The target was sugar fermentation stimulation protein B, represented by a sequence that may cover only one of its domains.

Target sequence: MKNQFVDWHSADIIAALRKKGTSLAAVSRSAGLSSSTLANALSRPWPKGERLIAEALGIDPWVIWPSRYHDPVTHEFIDRRRSIRQR

Starting nanobody (VHH): EVQLLESGGGEVQPGGSLRLSCAASGFTDDFVAESWYRQAPGKQREWVSVILSSGIYDYAESVKGRFTISRDNAKNTLYLQMSSLRAEDTAVYYCARLWMPSKDLPWYSWGQGTLVTVKP

Backbone model:
């Protein structure tokens, strides 16, 4: 089984948020964004949006999007949360 | 301990049908979502279909109208009924289960896969 870099599908992320009693729109509004803005994290890399979703689920962003947080060749972890601040 | 076992793969002619099964065992909590993914040689693994614990379901556009996802809750088994199969459907098919092994912490578990080959 070679599934280390298979990201969660957007439907699964939305379902997990609903199971926890919230929604993507609610998390977006609580962060001071428009209701639809956080959905952008589902379609493309966006470390801030990814952190907001992951915090709402109580897990780390690389659990949801391993492909965004690992080098595709070396498989080394890349903490993109810190990369934004330093670069 | 937790296990997802796919079965039902095999070789079929174009236009044929197969029914895939994914038996779940050892899970201590109910699922949030169960999905089928597939991976063709040389391609990235792609989502095929999902069924939520609520009963809501969805499909990738490439399989709509040809594939049906369903679940037997008593058997804890996920199904994918595949019809009108095409050469492009040739892939290893994986089931996946999103569930919460520690009350509020979601986790993704995967099966080992079953091969579907649609012969020309």
């Amino acid at each position: 089984m070679k599934n280390q870099f298979v990201d969660w599908h957007s439907a699964d992320i939305i379902a997990a948020l609903r199971k926890k009693g919230t929604s993507l729109a609610a998390v977006s509004r609580s962060a001071g964004l428009s209701s639809s803005t956080l959905a952008n994290a589902l379609s493309r890399p966006w470390p801030k949006g990814e952190r907001l979703i992951a915090e709402a689920l109580g897990i780390d962003p690389w659990v949801i999007w391993p492909s965004r947080y690992h080098d595709p060749v070396t498989h080394e972890f890349i903490d993109r949360r810190r990369s934004i601040r330093q670069r | 301990e937790v296990q997802l076992l796919e079965s039902g793969g095999g070789e079929v002619q174009p236009g044929g049908s197969l029914r895939l099964s994914c038996a779940a065992s050892g899970f201590t909590d109910d699922f949030v979502a169960e999905s089928w993914y597939r991976q063709a040689p040389g391609k990235q693994r792609e989502w095929v279909s999902v069924i939520l614990s609520s009963g809501i379901y969805d499909y990738a556009e490439s399989v709509k109208g040809r594939f049906t996802i369903s679940r037997d809750n008593a058997k804890n088994t996920l199904y994918l009924q595949m019809s009108s199969l095409r050469a492009e459907d040739t892939a290893v098919y994986y089931c996946a289960r999103l569930w919460m092994p520690s009350k509020d912490l979601p986790w993704y578990s995967w099966g080992q896969g079953t091969l579907v080959t649609v012969k020309p």

The site comprised the target's helical residues A11, D12, A15, A16, K19, K20, L57 and V63, together with loop residues K2, N3, V6, D7, W8, H9, G58 and I59. Both chains are numbered sequentially, without an antibody numbering scheme. All structures were computed, and each outcome came from comparing the scores of modelled interfaces, with nothing measured. Every candidate was made by replacing nanobody residues in the current lead, initially the starting design, and was judged against that lead.

## Candidate 1: A33K and Y108D

Combining A33K in CDR1 with Y108D in CDR3 gave a predicted loss. A33 had only grazed target D12, whereas Y108 had rested against target W8 and D12 and hydrogen-bonded to the latter. The candidate could not be placed reliably. An aspartate near D12 may have been repelled, but the two effects could not be separated.

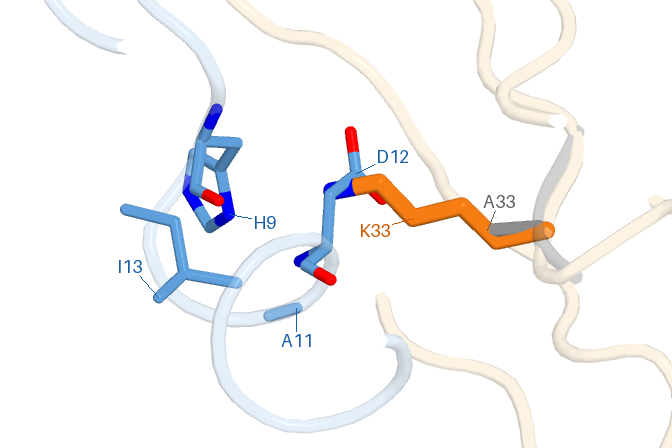
A33K is overlaid on the earlier pose near target H9, A11, D12 and I13, with the old side chain gray, the new one orange and target residues blue. The close-ups each come from a single predicted structure, whose polar contacts are dashed; a bond that most other predictions lack is treated as absent in the text.

## Candidate 2: P106L

The CDR3 replacement P106L was inferior by the score. The proline had fitted against a hydrophobic patch of target W8, L57 and I59, and no dependable binding mode emerged with leucine. Since leucine is also nonpolar, the ring's shape or its restraint of the backbone probably mattered.

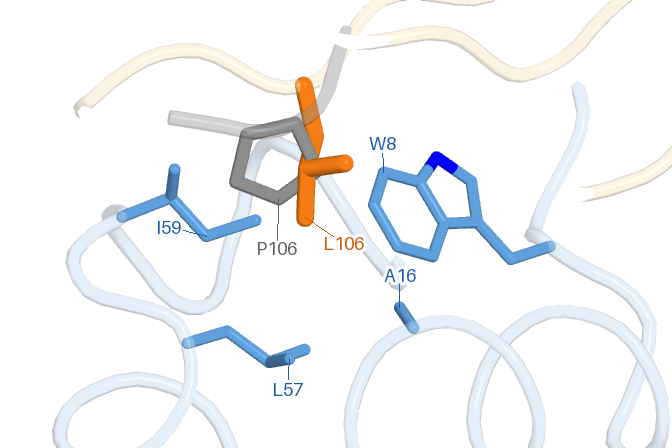
P106L is shown with target W8, A16, L57 and I59.

## Candidate 3: L98F and L105M

A predicted loss followed the CDR3 pair L98F and L105M. L98 had contacted target W8 and D12, and L105 had lain against target G58 and I59. Phenylalanine may have been too bulky, although the new complex was uncertain and neither replacement was tested alone.

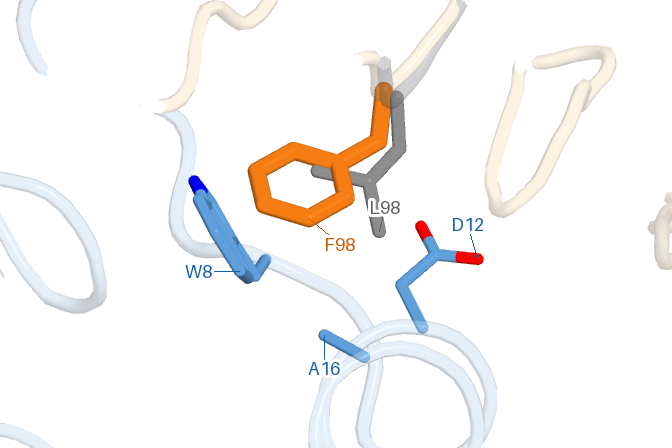
L98F is superimposed on the earlier pose beside target W8, D12 and A16.

## Candidate 4: V50Y

V50Y, in CDR2, produced a predicted gain and became the current lead. Valine had scarcely reached target A11 and D12, while tyrosine settled against target H9 and A11. The larger aromatic side chain plausibly filled space that valine had left open.

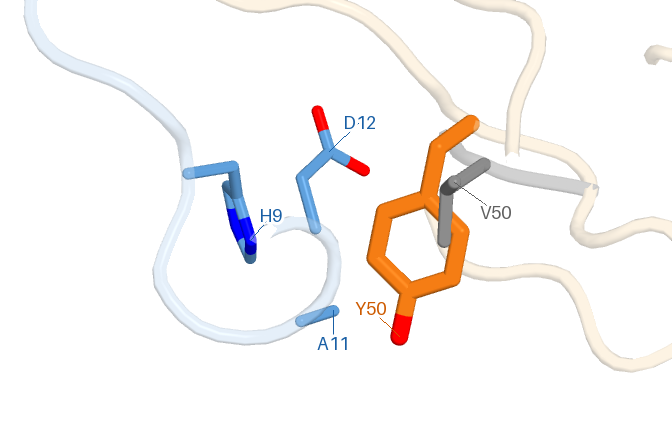
V50Y appears alongside target H9, A11 and D12.

## Candidate 5: M100R

With M100R in CDR3, the predicted loss was large. Methionine had lain along target A16, K19 and K20, and the arginine variant had no trustworthy placement. A neutral, flexible side chain can cover the hydrocarbon stems of lysines, whereas arginine probably brought like charges together.

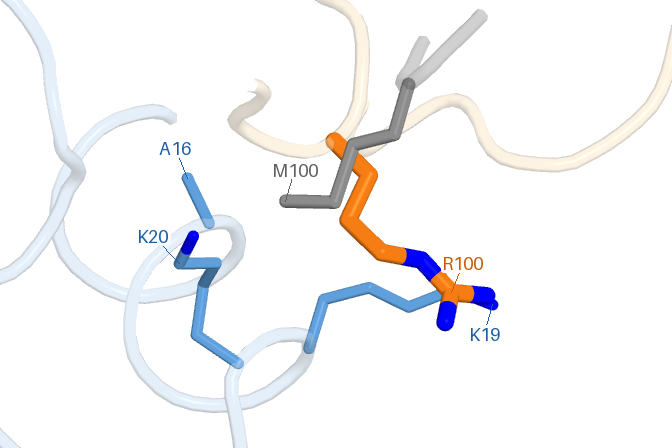
M100R is laid onto the earlier pose with target A16, K19 and K20.

## Candidate 6: L98M and Y108Q

The candidate carrying L98M and Y108Q was far inferior by the score. Both original CDR3 residues had contacted target W8 and D12, and their successors could not be positioned with confidence. More flexible side chains, one of them polar, may have covered the tryptophan poorly, but their separate contributions remained unknown.

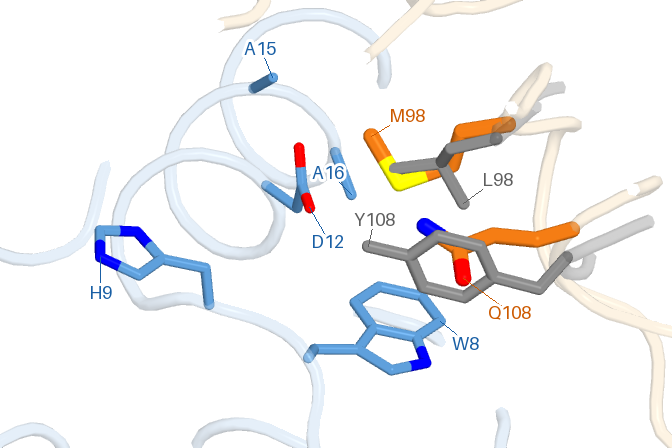
L98M and Y108Q are drawn with target W8, H9, D12, A15 and A16.

## Candidate 7: P106Y

P106Y led to a predicted loss. Tyrosine retained contact with target W8 and I59 but not L57, and the nanobody moved on the site. Its V32 reached target A16, but M100 left target K19 and K20, and D104 lost its backbone hydrogen bond to K20. Accommodating the larger ring apparently displaced the neighbouring part of CDR3.

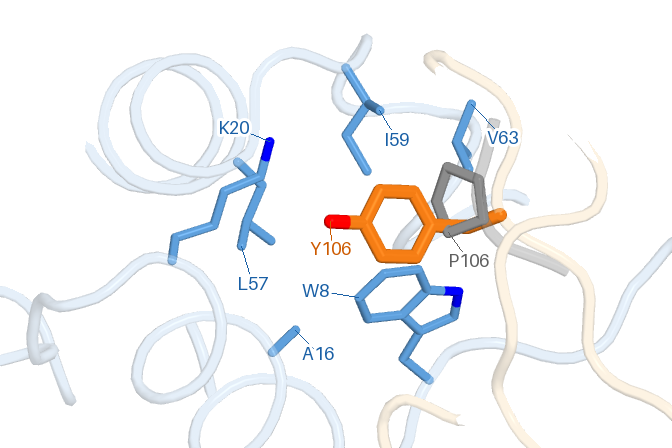
P106Y is shown with the old binder laid onto the new pose, near target W8, A16, K20, L57, I59 and V63.

## Candidate 8: V32E

A large predicted loss accompanied V32E in CDR1. Valine had touched target A15 and K19. Glutamate might in principle have paired with the lysine, yet no reliable complex was obtained, suggesting that this position needed nonpolar contact more than a complementary charge.

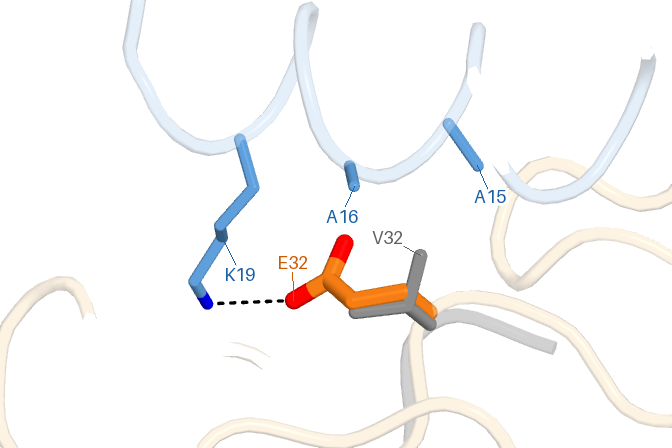
V32E is seen beside target A15, A16 and K19.

## Candidate 9: L52D

L52D, in CDR2, proved inferior by the score. Leucine had covered target A15, and the variant's orientation was uncertain. An alanine methyl group offers a carboxylate nothing in exchange for lost water, which may explain the result.

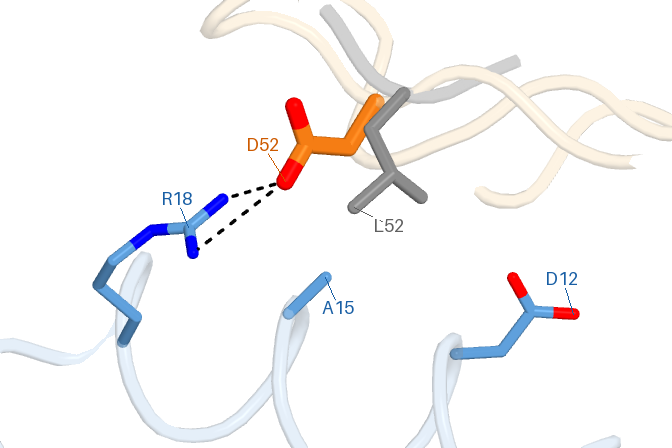
L52D is displayed with target D12, A15 and R18.

## Candidate 10: Y108G

Y108G caused a large predicted loss. It removed the side chain that had met target W8 and D12, leaving no well-supported binding mode. Lost surface contact and added loop flexibility were both plausible causes.

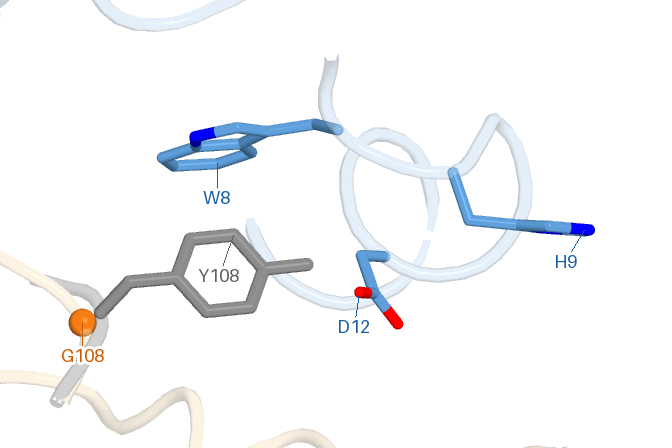
Y108G is overlaid on the earlier pose near target W8, H9 and D12.

## Candidate 11: D104G

By the score, the CDR3 replacement D104G was far inferior. D104 had formed a backbone hydrogen bond with target K20, which alone did not explain the result, since glycine can also form such bonds. The variant could not be placed securely, perhaps because glycine loosened the loop.

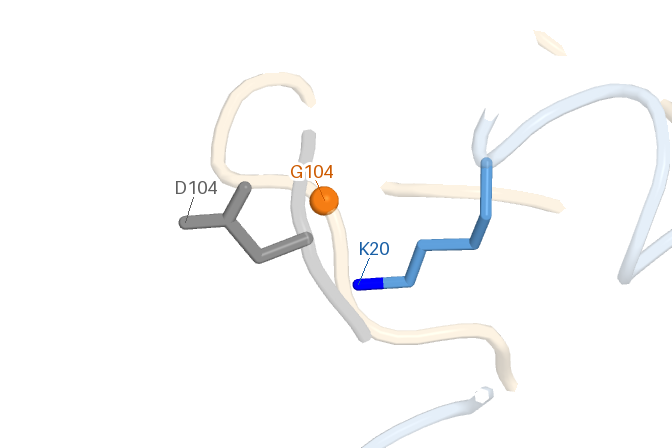
D104G is shown next to target K20.

## Candidate 12: Y108I

Y108I yielded a large predicted gain and joined V50Y in the current lead. Isoleucine kept the contacts with target W8 and D12 while giving up the hydrogen bond. Nanobody L98 and P106 both reached target A16, although M100 lost contact with target K20. Together with the glycine result, this suggested that a well-fitting hydrophobic side chain mattered more here than a polar bond.

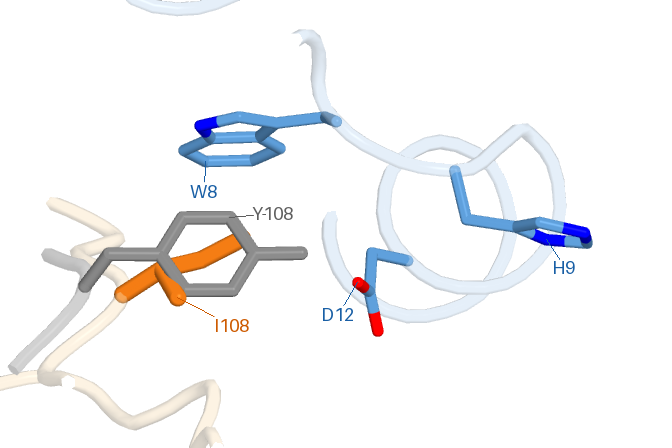
Y108I appears with target W8, H9 and D12.

## Candidate 13: L98I

L98I resulted in a large predicted loss. Leucine had contacted target W8, D12 and A16, whereas its isomer gave no credible complex. With size and hydrophobicity nearly unchanged, branching closer to the backbone was the likely difficulty.

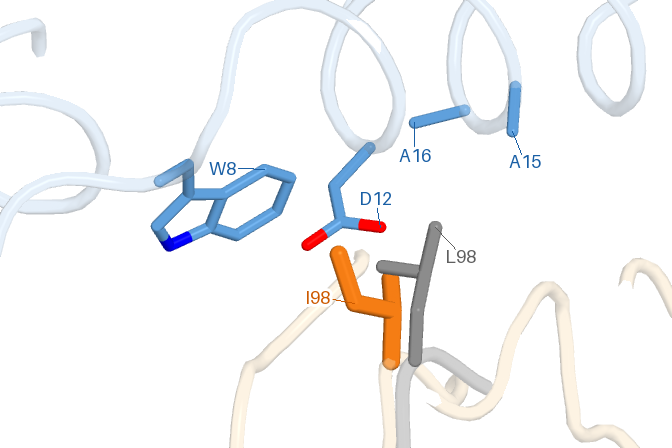
L98I is drawn among target W8, D12, A15 and A16.

## Candidate 14: Y50T

The Y50T candidate was inferior by the score. Threonine still touched target A11 but no longer H9. In the nanobody framework, Y37 gained hydrogen bonds to target D12 and the backbone of H9, while R45 lost contact with target N3. The new bonds apparently did not compensate, consistent with the earlier advantage of tyrosine over the similarly short valine.

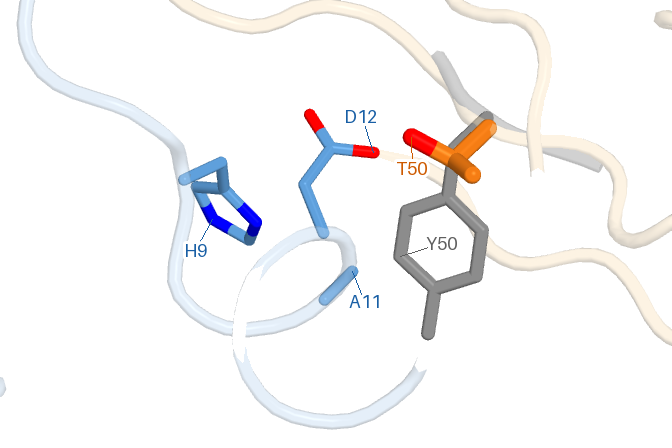
Y50T is pictured with target H9, A11 and D12.

## Candidate 15: V32I and L105K

Together, V32I and L105K brought a predicted gain, and both were carried into the current lead. I32 retained target A15 and K19 as partners, while K105 lay against target I59 where leucine had most recently touched G58. Nanobody M100 regained target K20, but R45 and L98 lost contact with target N3 and A16, respectively. A fuller fit at position 32 or an adjustment of CDR3 could have helped, and neither replacement could be credited alone.

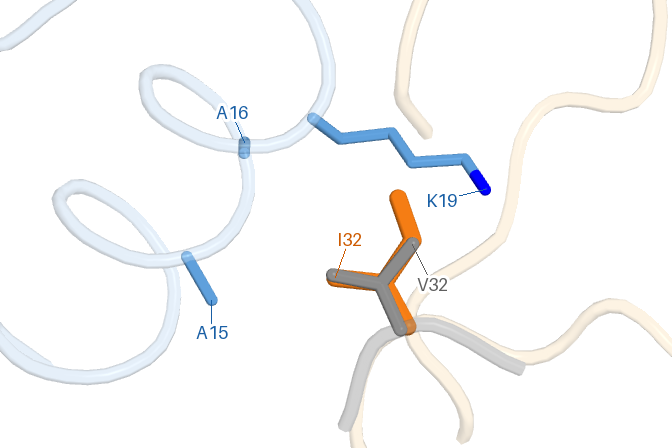
V32I is shown beside target A15, A16 and K19.

## Candidate 16: I108Y

Restoring tyrosine through I108Y gave a predicted loss. It contacted target W8 and recovered the hydrogen bond to D12, but lacked isoleucine's packing against that aspartate. Nanobody D104 gained a salt bridge with target K20, and I32 and K105 reached target A16 and G58, respectively, while nanobody W107 parted from target V63. These mixed changes did not readily explain the outcome, but the preference for isoleucine held in a second background.

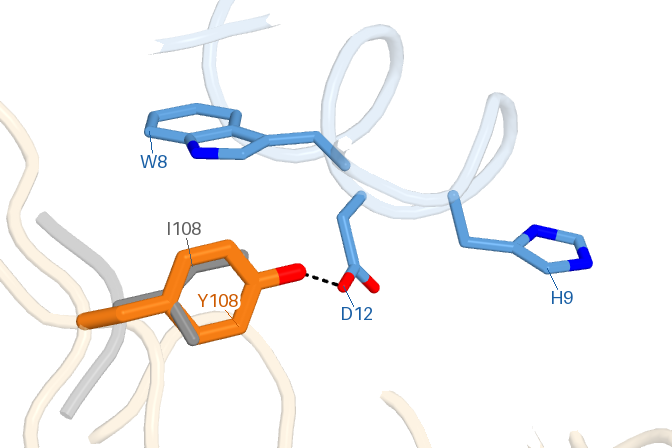
I108Y is viewed with target W8, H9 and D12.

## Candidate 17: P106L

Repeated in the current lead, P106L was far inferior by the score. Proline had by then been touching target A16 as well as W8, L57 and I59, and leucine again left the complex unresolved. The greater penalty may have reflected a closer fit around the ring.

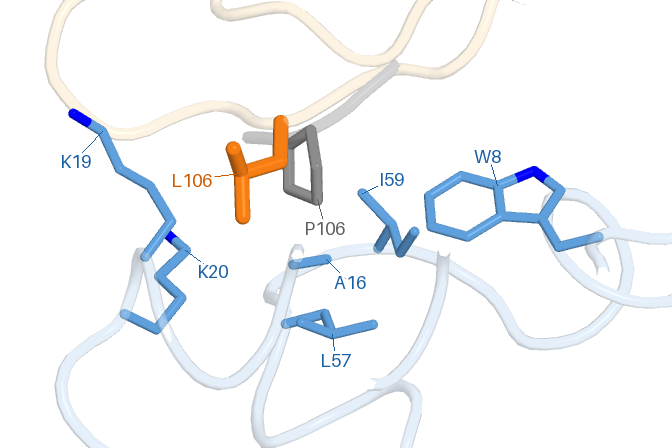
P106L appears among target W8, A16, K19, K20, L57 and I59.

## The preferred design and its interface

Candidate 15 ranked highest overall. It carried V32I, V50Y, L105K and Y108I, had a confidently modelled interface, and was far superior to the starting design by the score.

Final sequence: EVQLLESGGGEVQPGGSLRLSCAASGFTDDFIAESWYRQAPGKQREWVSYILSSGIYDYAESVKGRFTISRDNAKNTLYLQMSSLRAEDTAVYYCARLWMPSKDKPWISWGQGTLVTVKP

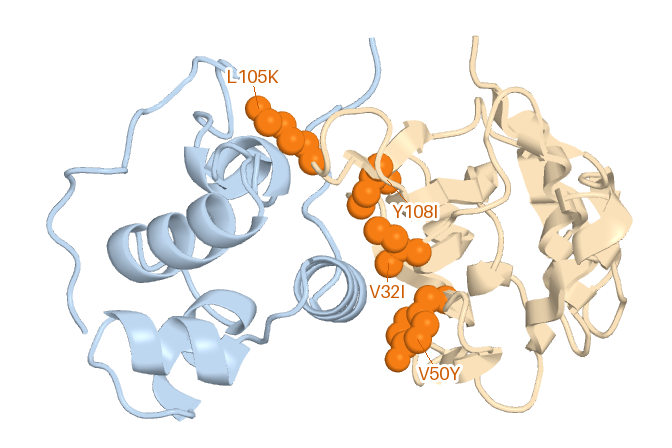
The whole final complex is shown with the target pale blue, the binder pale orange and side chains that differ from the start as orange spheres.

The predictions favored a closely fitted, nonpolar CDR3 surface around target W8, formed by leucine at 98, proline at 106 and isoleucine at 108. Near target K19 and K20, they favored keeping methionine at 100 and aspartate at 104. Outside CDR3, they preferred tyrosine at 50 against target H9 and A11, and a branched aliphatic residue at 32 against target A15 and K19. Lysine at 105 was supported only in combination with I32. Nanobody W107 and framework residues R45, W47 and W110 completed the modelled interface but were never varied.

The changes to avoid, on this computed evidence, were acidic residues at 32 or 52, arginine at 100, glycine at 104 or 108, short side chains at 50 and larger ones at 106. Even isoleucine at 98 was disfavored. Overall, the predictions favored hydrophobic contact of the appropriate shape over additional hydrogen bonds.